The target is a protein from a Gammaproteobacteria bacterium, annotated as containing a putative pyridoxamine 5'-phosphate oxidase domain. Its binding site spreads across several strands and their neighboring helices and loops, mixing hydrophobic and polar surfaces.

The target sequence is: MVFNSRMDGSTSVDDLLTKVKLLLTSHNTISIASTQEKKVSAASVFYVSDTNLNIYFLSFDKSTHSKNIFKNRNIAATINKDVEDWSDIKGLQIKGYSEKLDMHQREEVLNRYKRKFKYLDQIINAPKNSNEQKIAEQFQTISVFVFTPIFLRLIDNSLGFGKKMELTRANGEWLRTS

We start from this 71-residue minibinder: SLTPKEAFFYALLFNDVDFDVDFDDDDDDFLNLLGSKIFNKFLKAVEKKFGVKFGPDDVKEYRKIFFGDDS

Computed backbone of the complex, before any changes:
């Protein structure tokens, strides 16, 4: 039996990206940290993603995290599996930048939301009361933000090794850095 | 006058709730928080903002929505 270290290295990046994509499609909520000076504000929000690992979320422009993003687009984020112990942590740690999305791509993001969140789809198509009507109206006007990852760390402490499985984006390519 | 379910959904959908984390100016401390701790902070912030309370059965359902399916 012969190991091919060049194939293992190339497969390792592609395998890790595949794991990241699967994690993104199997989770509903991202938690973001934004800063102004030395103050950190956290928020948890539904998201959708695309095949290029872009992450989209909805937000009011006047929310604290939106105001922070307008002044400093660099944010950190986590997508976590529901675990009780540090030894069971499984998830994705992300650093990158966020900005308000232009109107050209907004409709596709909203369509992805309706496909992903069935309760939302029901609210849009057949609101049951005045609260749902207001949600449906707000959905049509809410701002869309894109979060563009430049650093990814996949964590799976159930494997018992504590090794870093990290990717960094450089010149349009993802490179494994550990 | 949102119901607890409506408040939970609204907050996640429109990103309408911020919560404080106790950091020493380091994003890495946030990245290392347990998901369950983040979820509990989020729920408390929703309760405070919208004047709602989440019972144990609600919490069980909302964890599945928040974290998603992992099967």
């Amino acid at each position: 039996m012969v190991f091919n270290s060049r194939m293992d290295g190339s497969t390792s990046v592609d395998d890790l990206l595949t794991k990241v994509k699967l994690l993104l499609t199997s989770h509903n909520t991202i938690s973001i940290a934004s800063t102004q000076e030395k103050k950190v504000s956290a928020a948890s929000v539904f998201y959708v993603s695309d095949t290029n690992l872009n992450i989209y979320f909805l937000s009011f422009d006047k929310s604290t995290h939106s105001k922070n993003i307008f002044k400093n687009r660099n944010i950190a984020a986590t997508i976590n599996k529901d675990v009780e112990d540090w030894s069971d942590i499984k998830g994705l740690q992300i650093k990158g930048y966020s900005e308000k999305l232009d109107m050209h791509q907004r409709e596709e993001v909203l369509n992805r939301y309706k496909r992903k969140f069935k309760y939302l789809d029901q609210i849009i198509n057949a609101p049951k009361n005045s609260n749902e009507q207001k949600i449906a109206e707000q959905f049509q006007t809410i701002s869309v933000f894109v979060f563009t990852p430049i650093f990814l760390r996949l964590i799976d402490n159930s494997l018992g090794f504590g090794k870093k499985m990290e990717l960094t984006r450089a010149n349009g390519e993802w490179l494994r850095t550990s | 006058s949102l119901t607890p379910k409506e408040a939970f959904f609204y907050a996640l959908l429109f990103n309408d709730v911020d919560f404080d984390v106790d950091f020493d100016d380091d994003d890495d401390d946030f990245l290392n928080l347990l998901g369950s701790k983040i979820f509990n902070k989020f729920l408390k912030a929703v309760e405070k903002k919208f004047g709602v309370k989440f019972g144990p059965d609600d919490v069980k359902e909302y964890r599945k929505i928040f974290f998603g399916d992992d099967s």

All structures and binding effects here are computed and would need experiments to confirm them. Each step makes several binder mutations together, so any reason assigned to one mutation is an inference. The starting design is our first lead.

What happens with F14I+V17H+I65N? Predicted affinity falls. Binder Phe14, in the first helix, lies among target Phe60, Ile135, Gln138, Phe139 and Ile142, and the smaller isoleucine loses Ile135. Asn65, in the fourth helix, gives up packing on target Phe46. A new hydrogen bond from binder His17 to the target Ser44 backbone apparently cannot repay these hydrophobic losses.

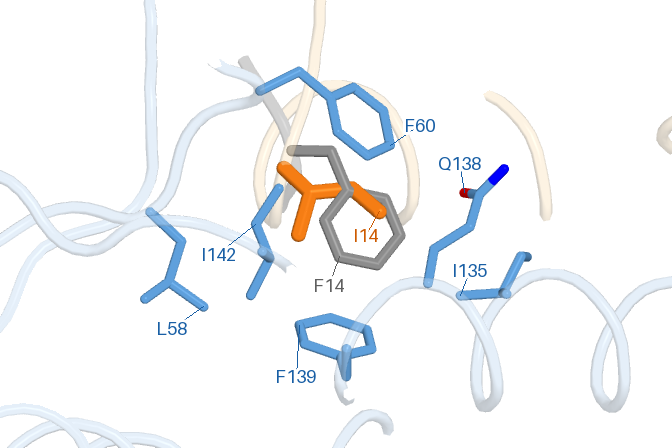
F14I is shown near target Phe60, Ile135 and Phe139, with the old side chain gray, the new one orange and target residues blue. These views use one predicted model apiece and draw its polar contacts as dashes; the text goes by what most predictions agree on, which may be fewer bonds.

How does S1P+Y10F+L12F+D18N compare with the start? It is a much poorer predicted binder. In the first helix, Phe12 loses leucine's backbone hydrogen bond to target Phe46, perhaps crowded by its ring, and Phe10 leaves target Phe60. In the following loop, Asn18 lacks aspartate's hydrogen bonds to target Ser41 and His65.

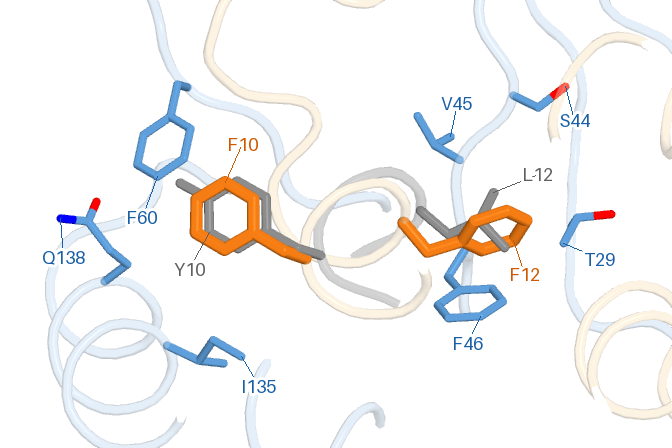
L12F and Y10F are shown with target Val45, Phe46, Phe60 and Ile135.

What about L2M+D28E+S71N? Predicted affinity is essentially unchanged, and the start remains the current lead. In the second helix, the longer Glu28 keeps a salt bridge to target Lys95 and also reaches Arg153, while the terminal mutations alter little. An added salt bridge need not pay, possibly because water competes for the charges.

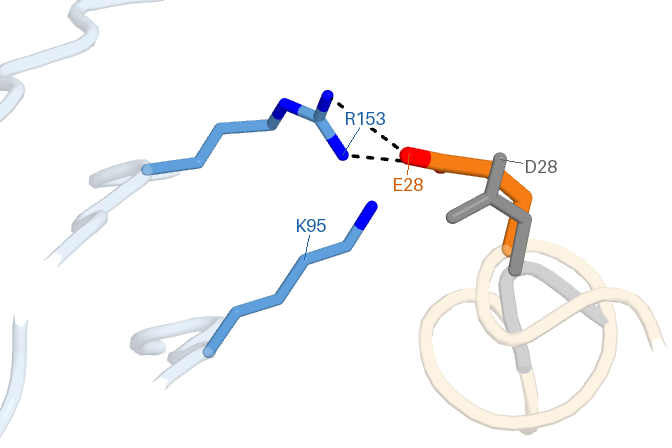
D28E is shown with target Lys95 and Arg153.

Where does L12V+F14Q+L31Y+D69Y take us? It is predicted to weaken binding sharply. Binder Val12 no longer packs against target Ser44 and Val45, and polar Gln14 loses target Ile135, Gln138 and Phe139. Tyr31, in the second helix, abandons leucine's seat on target Ala76, Ala77, Thr78 and Gln93. Packing thus erodes in separate regions at once.

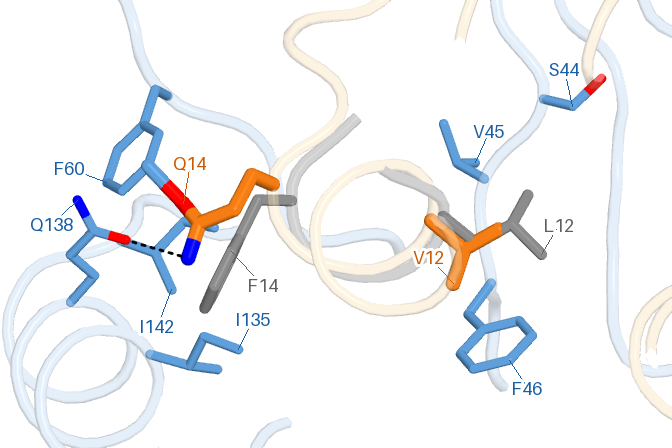
F14Q and L12V are shown with target Phe46, Phe60 and Ile135.

What does D16N+D25S+F30P do? Predicted affinity holds about level, so the lead stays. Binder Asn16 and Ser25 loosen their loop contacts with target Phe60 and Lys38. More strikingly, Pro30 in the second helix loses all of phenylalanine's packing around target Ile32, Ala33 and Ala77. Binder Tyr10 gains a hydrogen bond to target Gln138, but the contacts do not really explain this tolerance.

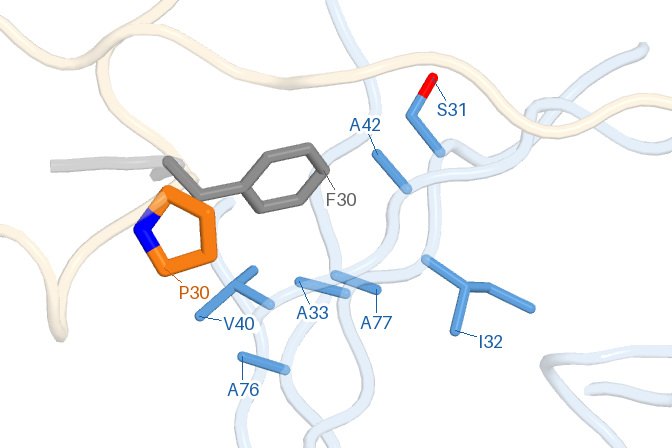
F30P is shown with target Ile32, Ala33 and Ala77.

And L2M+N15G+F23L+S71N? Predicted affinity rises, and this becomes the current lead. Just after the first helix, Gly15 gives up asparagine's packing and its hydrogen bonds to target His65. Its neighbors, however, gain backbone bonds: binder Phe14 to target Phe60, and binder Asp18 to target Thr64. Glycine may let the loop settle closer. Binder Leu23 loses its hold on target Val40 here, and the terminal mutations already appeared in a neutral step, making Gly15 a plausible but unproven contributor.

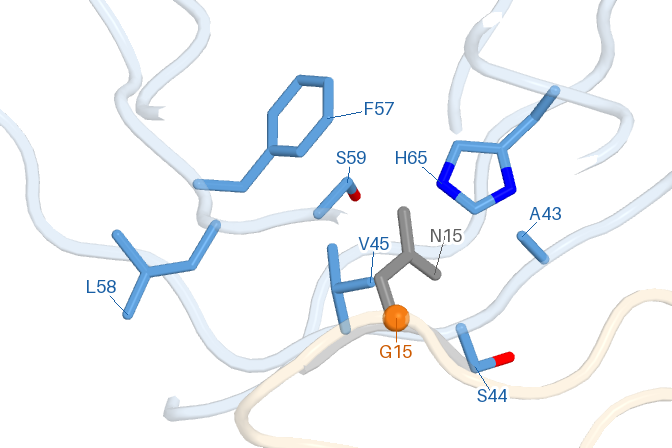
N15G is shown with target Val45, Ser59 and His65.

On that new lead, what comes of L12A+D28E+G35P? The result is a better predicted binder, and all three mutations are carried forward. Binder Ala12 sheds packing on target Ser44 and Val45 but keeps its backbone bond to Phe46, and binder Phe14 now reaches target Leu58. A smaller side chain may let the helix sit more snugly. Pro35 packs on target Asn80 and may stiffen the start of the third helix, while Glu28 again bridges target Lys95 and Arg153.

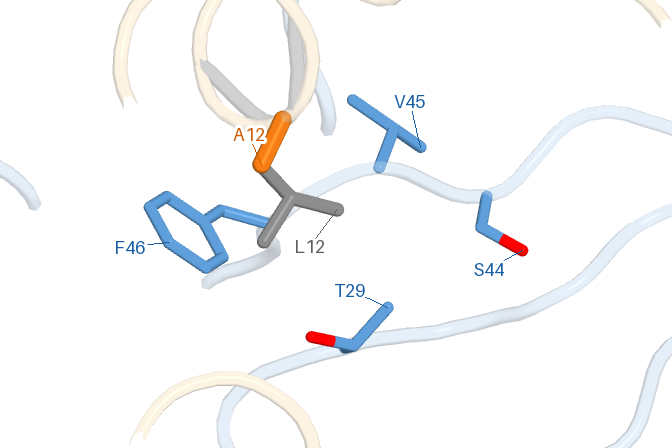
L12A is shown with target Ser44, Val45 and Phe46.

How does A12F+F19Q+I38H fare? Predicted affinity falls steeply. Binder Phe12 keeps its backbone bond this time, but Phe14 loses target Leu58, consistent with bulk displacing the helix. In the loop, Gln19 loses the ring's packing on target Ala42 and Ala43. His38, in the third helix, adds hydrogen bonds to target Ser31 and Ser44 without rescuing the design.

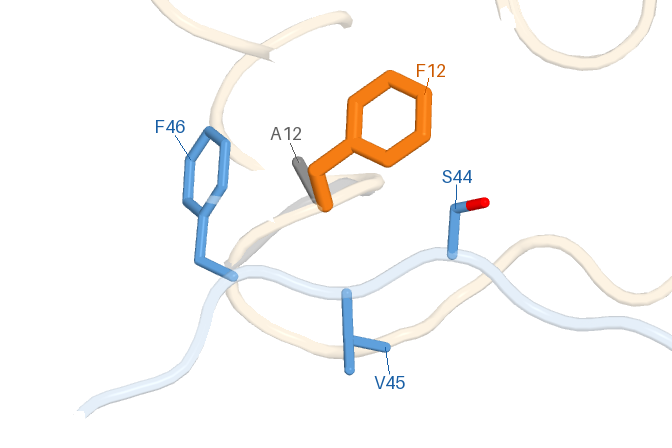
A12F is shown with target Ser44, Val45 and Phe46.

What should we expect of E6R+F14L+F19V+D27A? This is a poorer predicted binder. Binder Arg6 turns a repulsion from target Glu132 into a salt bridge, but sacrifices hydrogen bonds to target Asn129 and Asn131. Leu14 misses target Leu58, Ile135 and Phe139, Val19 misses Ala43, and Ala27 loses Lys95. Better charge matching seems insufficient against the lost packing.

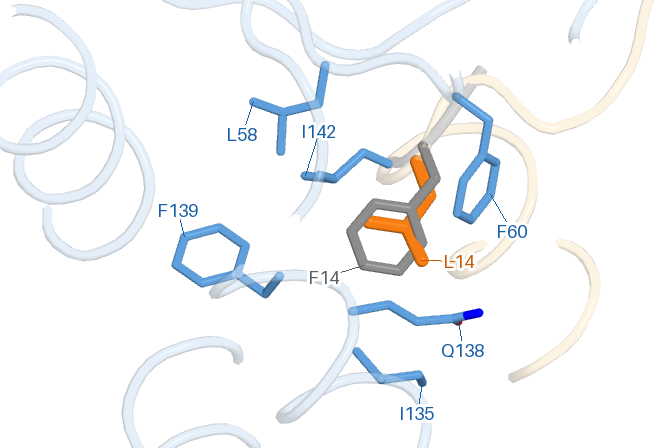
F14L is shown with target Leu58, Phe60, Ile135 and Phe139.

What is the effect of G15F+L31A+F66W? It is predicted to weaken binding greatly. Binder Phe15 touches a broad patch, including target Val45, Phe57 and His65, but binder Asp18 loses its bonds to the backbone of target Thr64 and His65. The ring may be wedging the loop out of place. Ala31 also loses its backbone bond to target Gln93, while Trp66 retains phenylalanine's contacts.

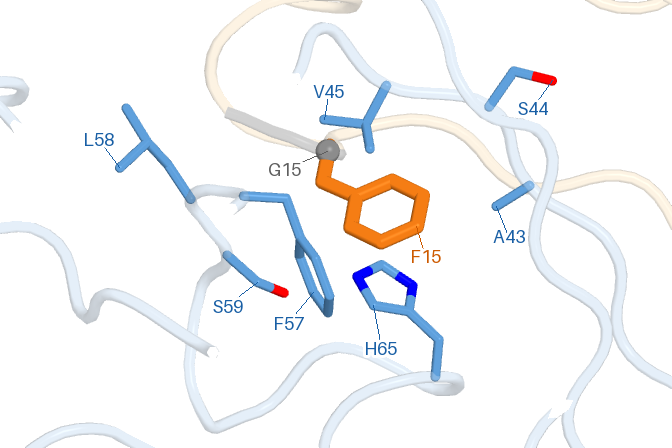
G15F is shown with target Val45, Phe57 and His65.

How about E6P+L13M+F67Y? Predicted binding stays about the same, and the lead is retained. In the first helix, Met13 preserves leucine's hydrophobic contacts with target Phe46, Leu58, Tyr113 and Leu120 and adds Phe117. Binder Tyr67 gains a hydrogen bond to target Asp82, while Pro6 loses those to Asn129 and Asn131. The changes may simply cancel.

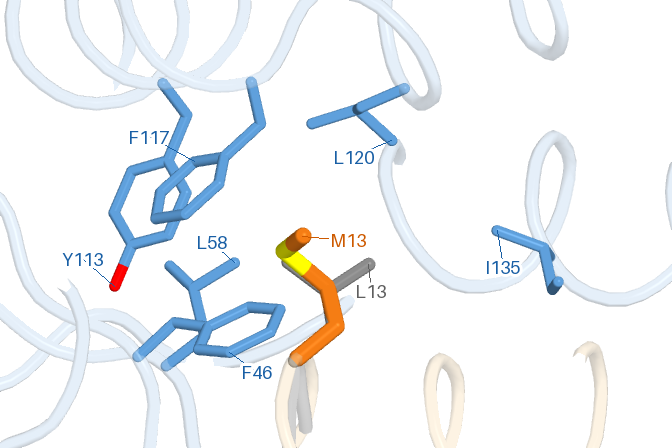
L13M is shown with target Phe46, Leu58, Tyr113, Phe117 and Leu120.

What follows from F9H+A12K+F67L? Predicted affinity drops. Binder Phe9 spans target Phe46, Tyr119, Leu120 and Ile123, whereas the more polar histidine keeps only Phe46. Lys12 gains a hydrogen bond to target Thr29, and Leu67 a backbone bond to target Asp82, but these seem poor substitutes for covering a hydrophobic patch.

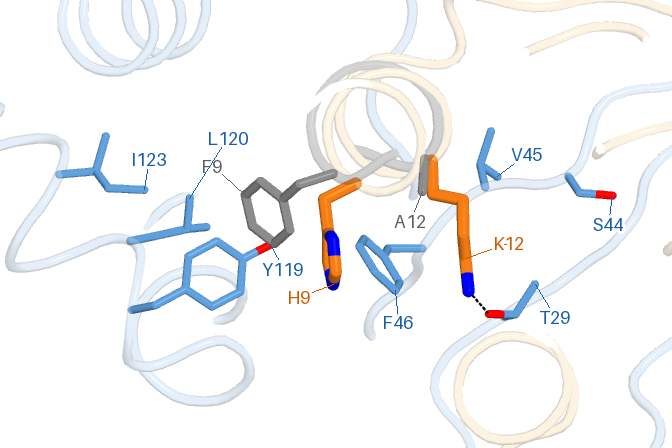
A12K and F9H are shown with target Thr29, Phe46, Tyr119 and Leu120.

Where does A12L+F14L+L31D land? It is predicted to weaken binding. Binder Leu12 recovers its original packing, but Leu14 again misses target Leu58, Ile135 and Phe139. Binder Asp31 forms a salt bridge with target Arg153 while Glu28 loses its bridges, so the added charge may merely compete with its neighbor.

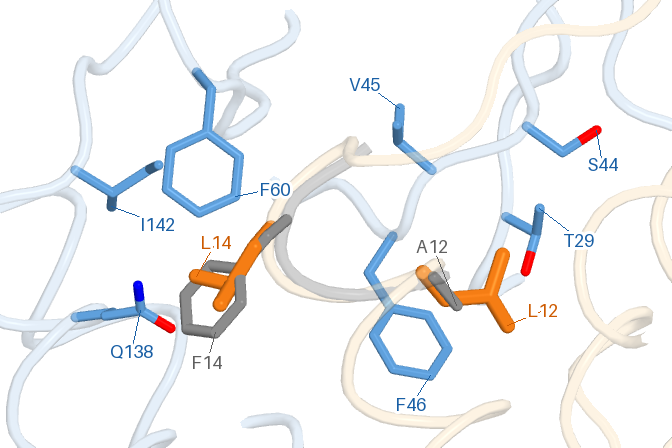
F14L and A12L are shown with target Val45, Phe46, Phe60 and Ile142.

And M2V+P35Q+I38V+I65Q? We get a poorer predicted binder. Binder Gln35 hydrogen-bonds to target Asn80 and Gln93 but lacks proline's rigidity. Val38 still packs on target Ser31, and Val2 only grazes target Asn131. Gln65, like asparagine earlier, loses target Phe46, suggesting that this position benefits from a hydrophobic side chain.

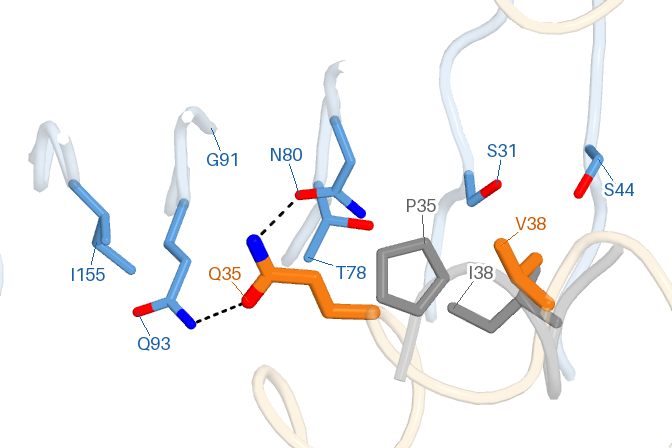
P35Q and I38V are shown with target Ser31, Asn80 and Gln93.

What do we get from F8Y+D18F+F30Y+I38F? Predicted affinity declines. Binder Phe18 cannot make aspartate's hydrogen bonds around target Ser41, Thr64 and His65, while Tyr8 and Phe38 keep their predecessors' contacts. Tyr30 loses its footing on the target's strands, but so did proline without an evident penalty, making position 18 the likelier culprit.

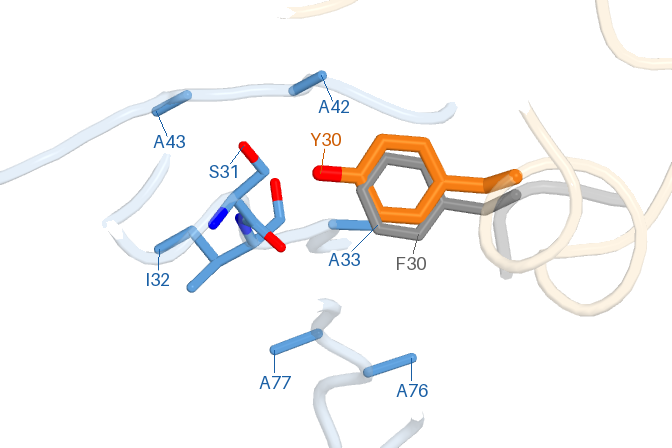
F30Y is shown with target Ile32, Ala33, Ala76 and Ala77.

How does K5I+D18L+I38E turn out? It too is predicted to weaken binding. Binder Leu18 packs on target Ala43 and Thr64 but forfeits the same hydrogen bonds, as expected of a nonpolar side chain. Ile5 still contacts target Tyr119, and Glu38 trades packing for hydrogen bonds to target Ser31 and Asn80.

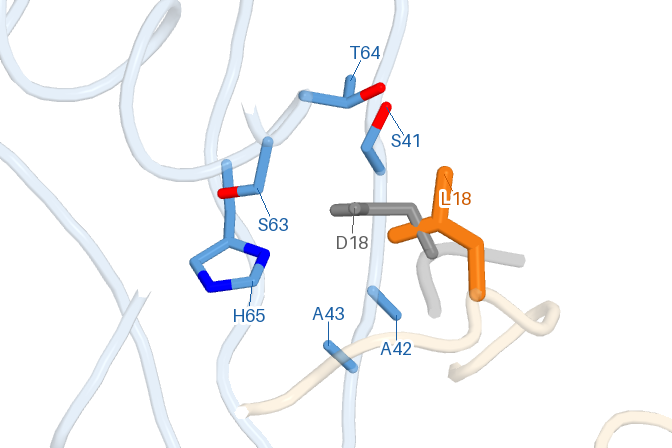
D18L is shown with target Ser41, Ala43, Thr64 and His65.

What happens with L13V+D25E+L31F? Predicted affinity barely moves, and the lead stands. Of its target partners, binder Val13 keeps only Phe46. Meanwhile, Phe31 spreads over target Ala76, Thr78 and Ile94 while preserving the backbone bond to Gln93, and Glu25 gains a backbone bond to target Lys38. Gains in one region may offset losses in another.

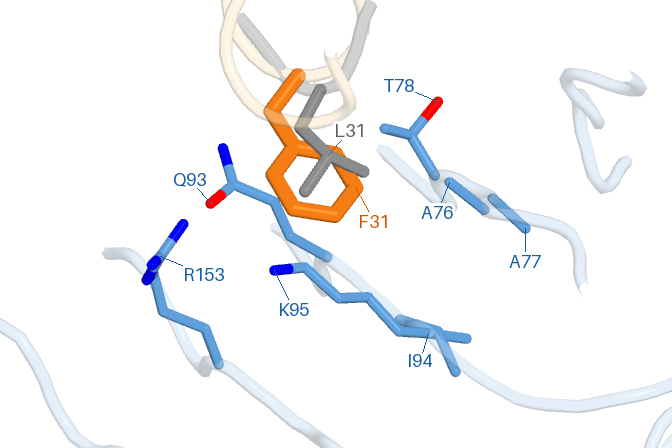
L31F is shown with target Ala76, Thr78, Gln93, Ile94 and Lys95.

What of L23S+L31I+F42Y+F66M? Predicted affinity falls. Binder Ser23 lets go of target Val40, which leucine contacts in the current lead, and Met66 loses the ring's packing on target Ser44. Ile31 exchanges target Lys95 for Thr78, while Tyr42 still rests on target Ser44. Several modest losses may add up.

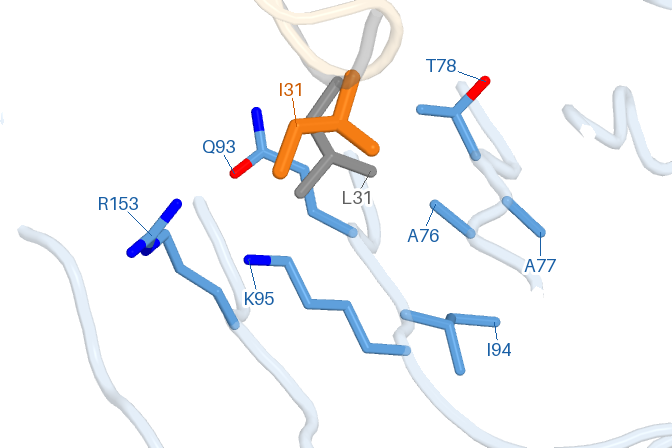
L31I is shown with target Thr78, Gln93 and Lys95.

The best design therefore combines L2M+N15G+F23L+S71N with L12A+D28E+G35P. It is a far better predicted binder than the start, with a confidently modelled interface.

Its sequence is: SMTPKEAFFYAALFGDVDFDVDLDDDDEDFLNLLPSKIFNKFLKAVEKKFGVKFGPDDVKEYRKIFFGDDN

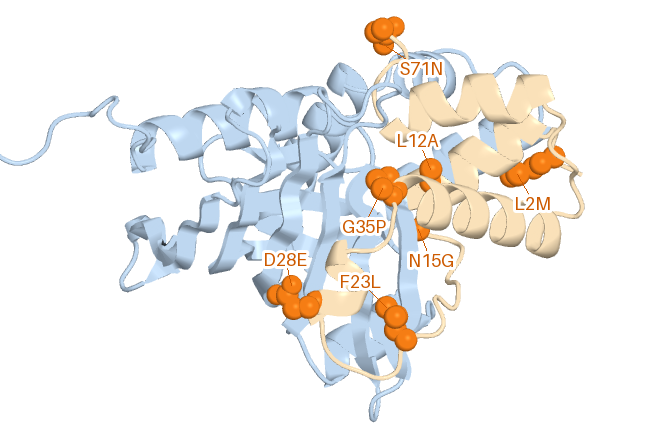
The final complex is shown with the target pale blue, the binder pale orange and the side chains that differ from the start as orange spheres.

So what does this target want? The predictions favor a hydrophobic first helix, with binder Phe9 covering target Phe46, Tyr119 and Leu120, Phe14 among target Leu58, Phe60, Ile135 and Phe139, and leucine or methionine at 13. Alongside these they favor small residues, Ala12 and Gly15, which may leave room for a close fit. In the binder's loop they favor Asp18 for hydrogen bonding around target His65, and Phe19 against target Ala42 and Ala43.

Farther along the binder, they favor leucine or phenylalanine at 31 with its backbone bonded to target Gln93, hydrophobic Ile38 and Ile65, and Phe66 on target Thr29 and Ser44. Pro35 and an acidic residue at 28, facing target Lys95 and Arg153, also suit the site. Because no mutation was tried alone, these preferences remain inferences. The predictions argue against bulk at binder positions 12 and 15, shrinking Phe14, replacing Asp18, and trading hydrophobic packing for extra polar contacts.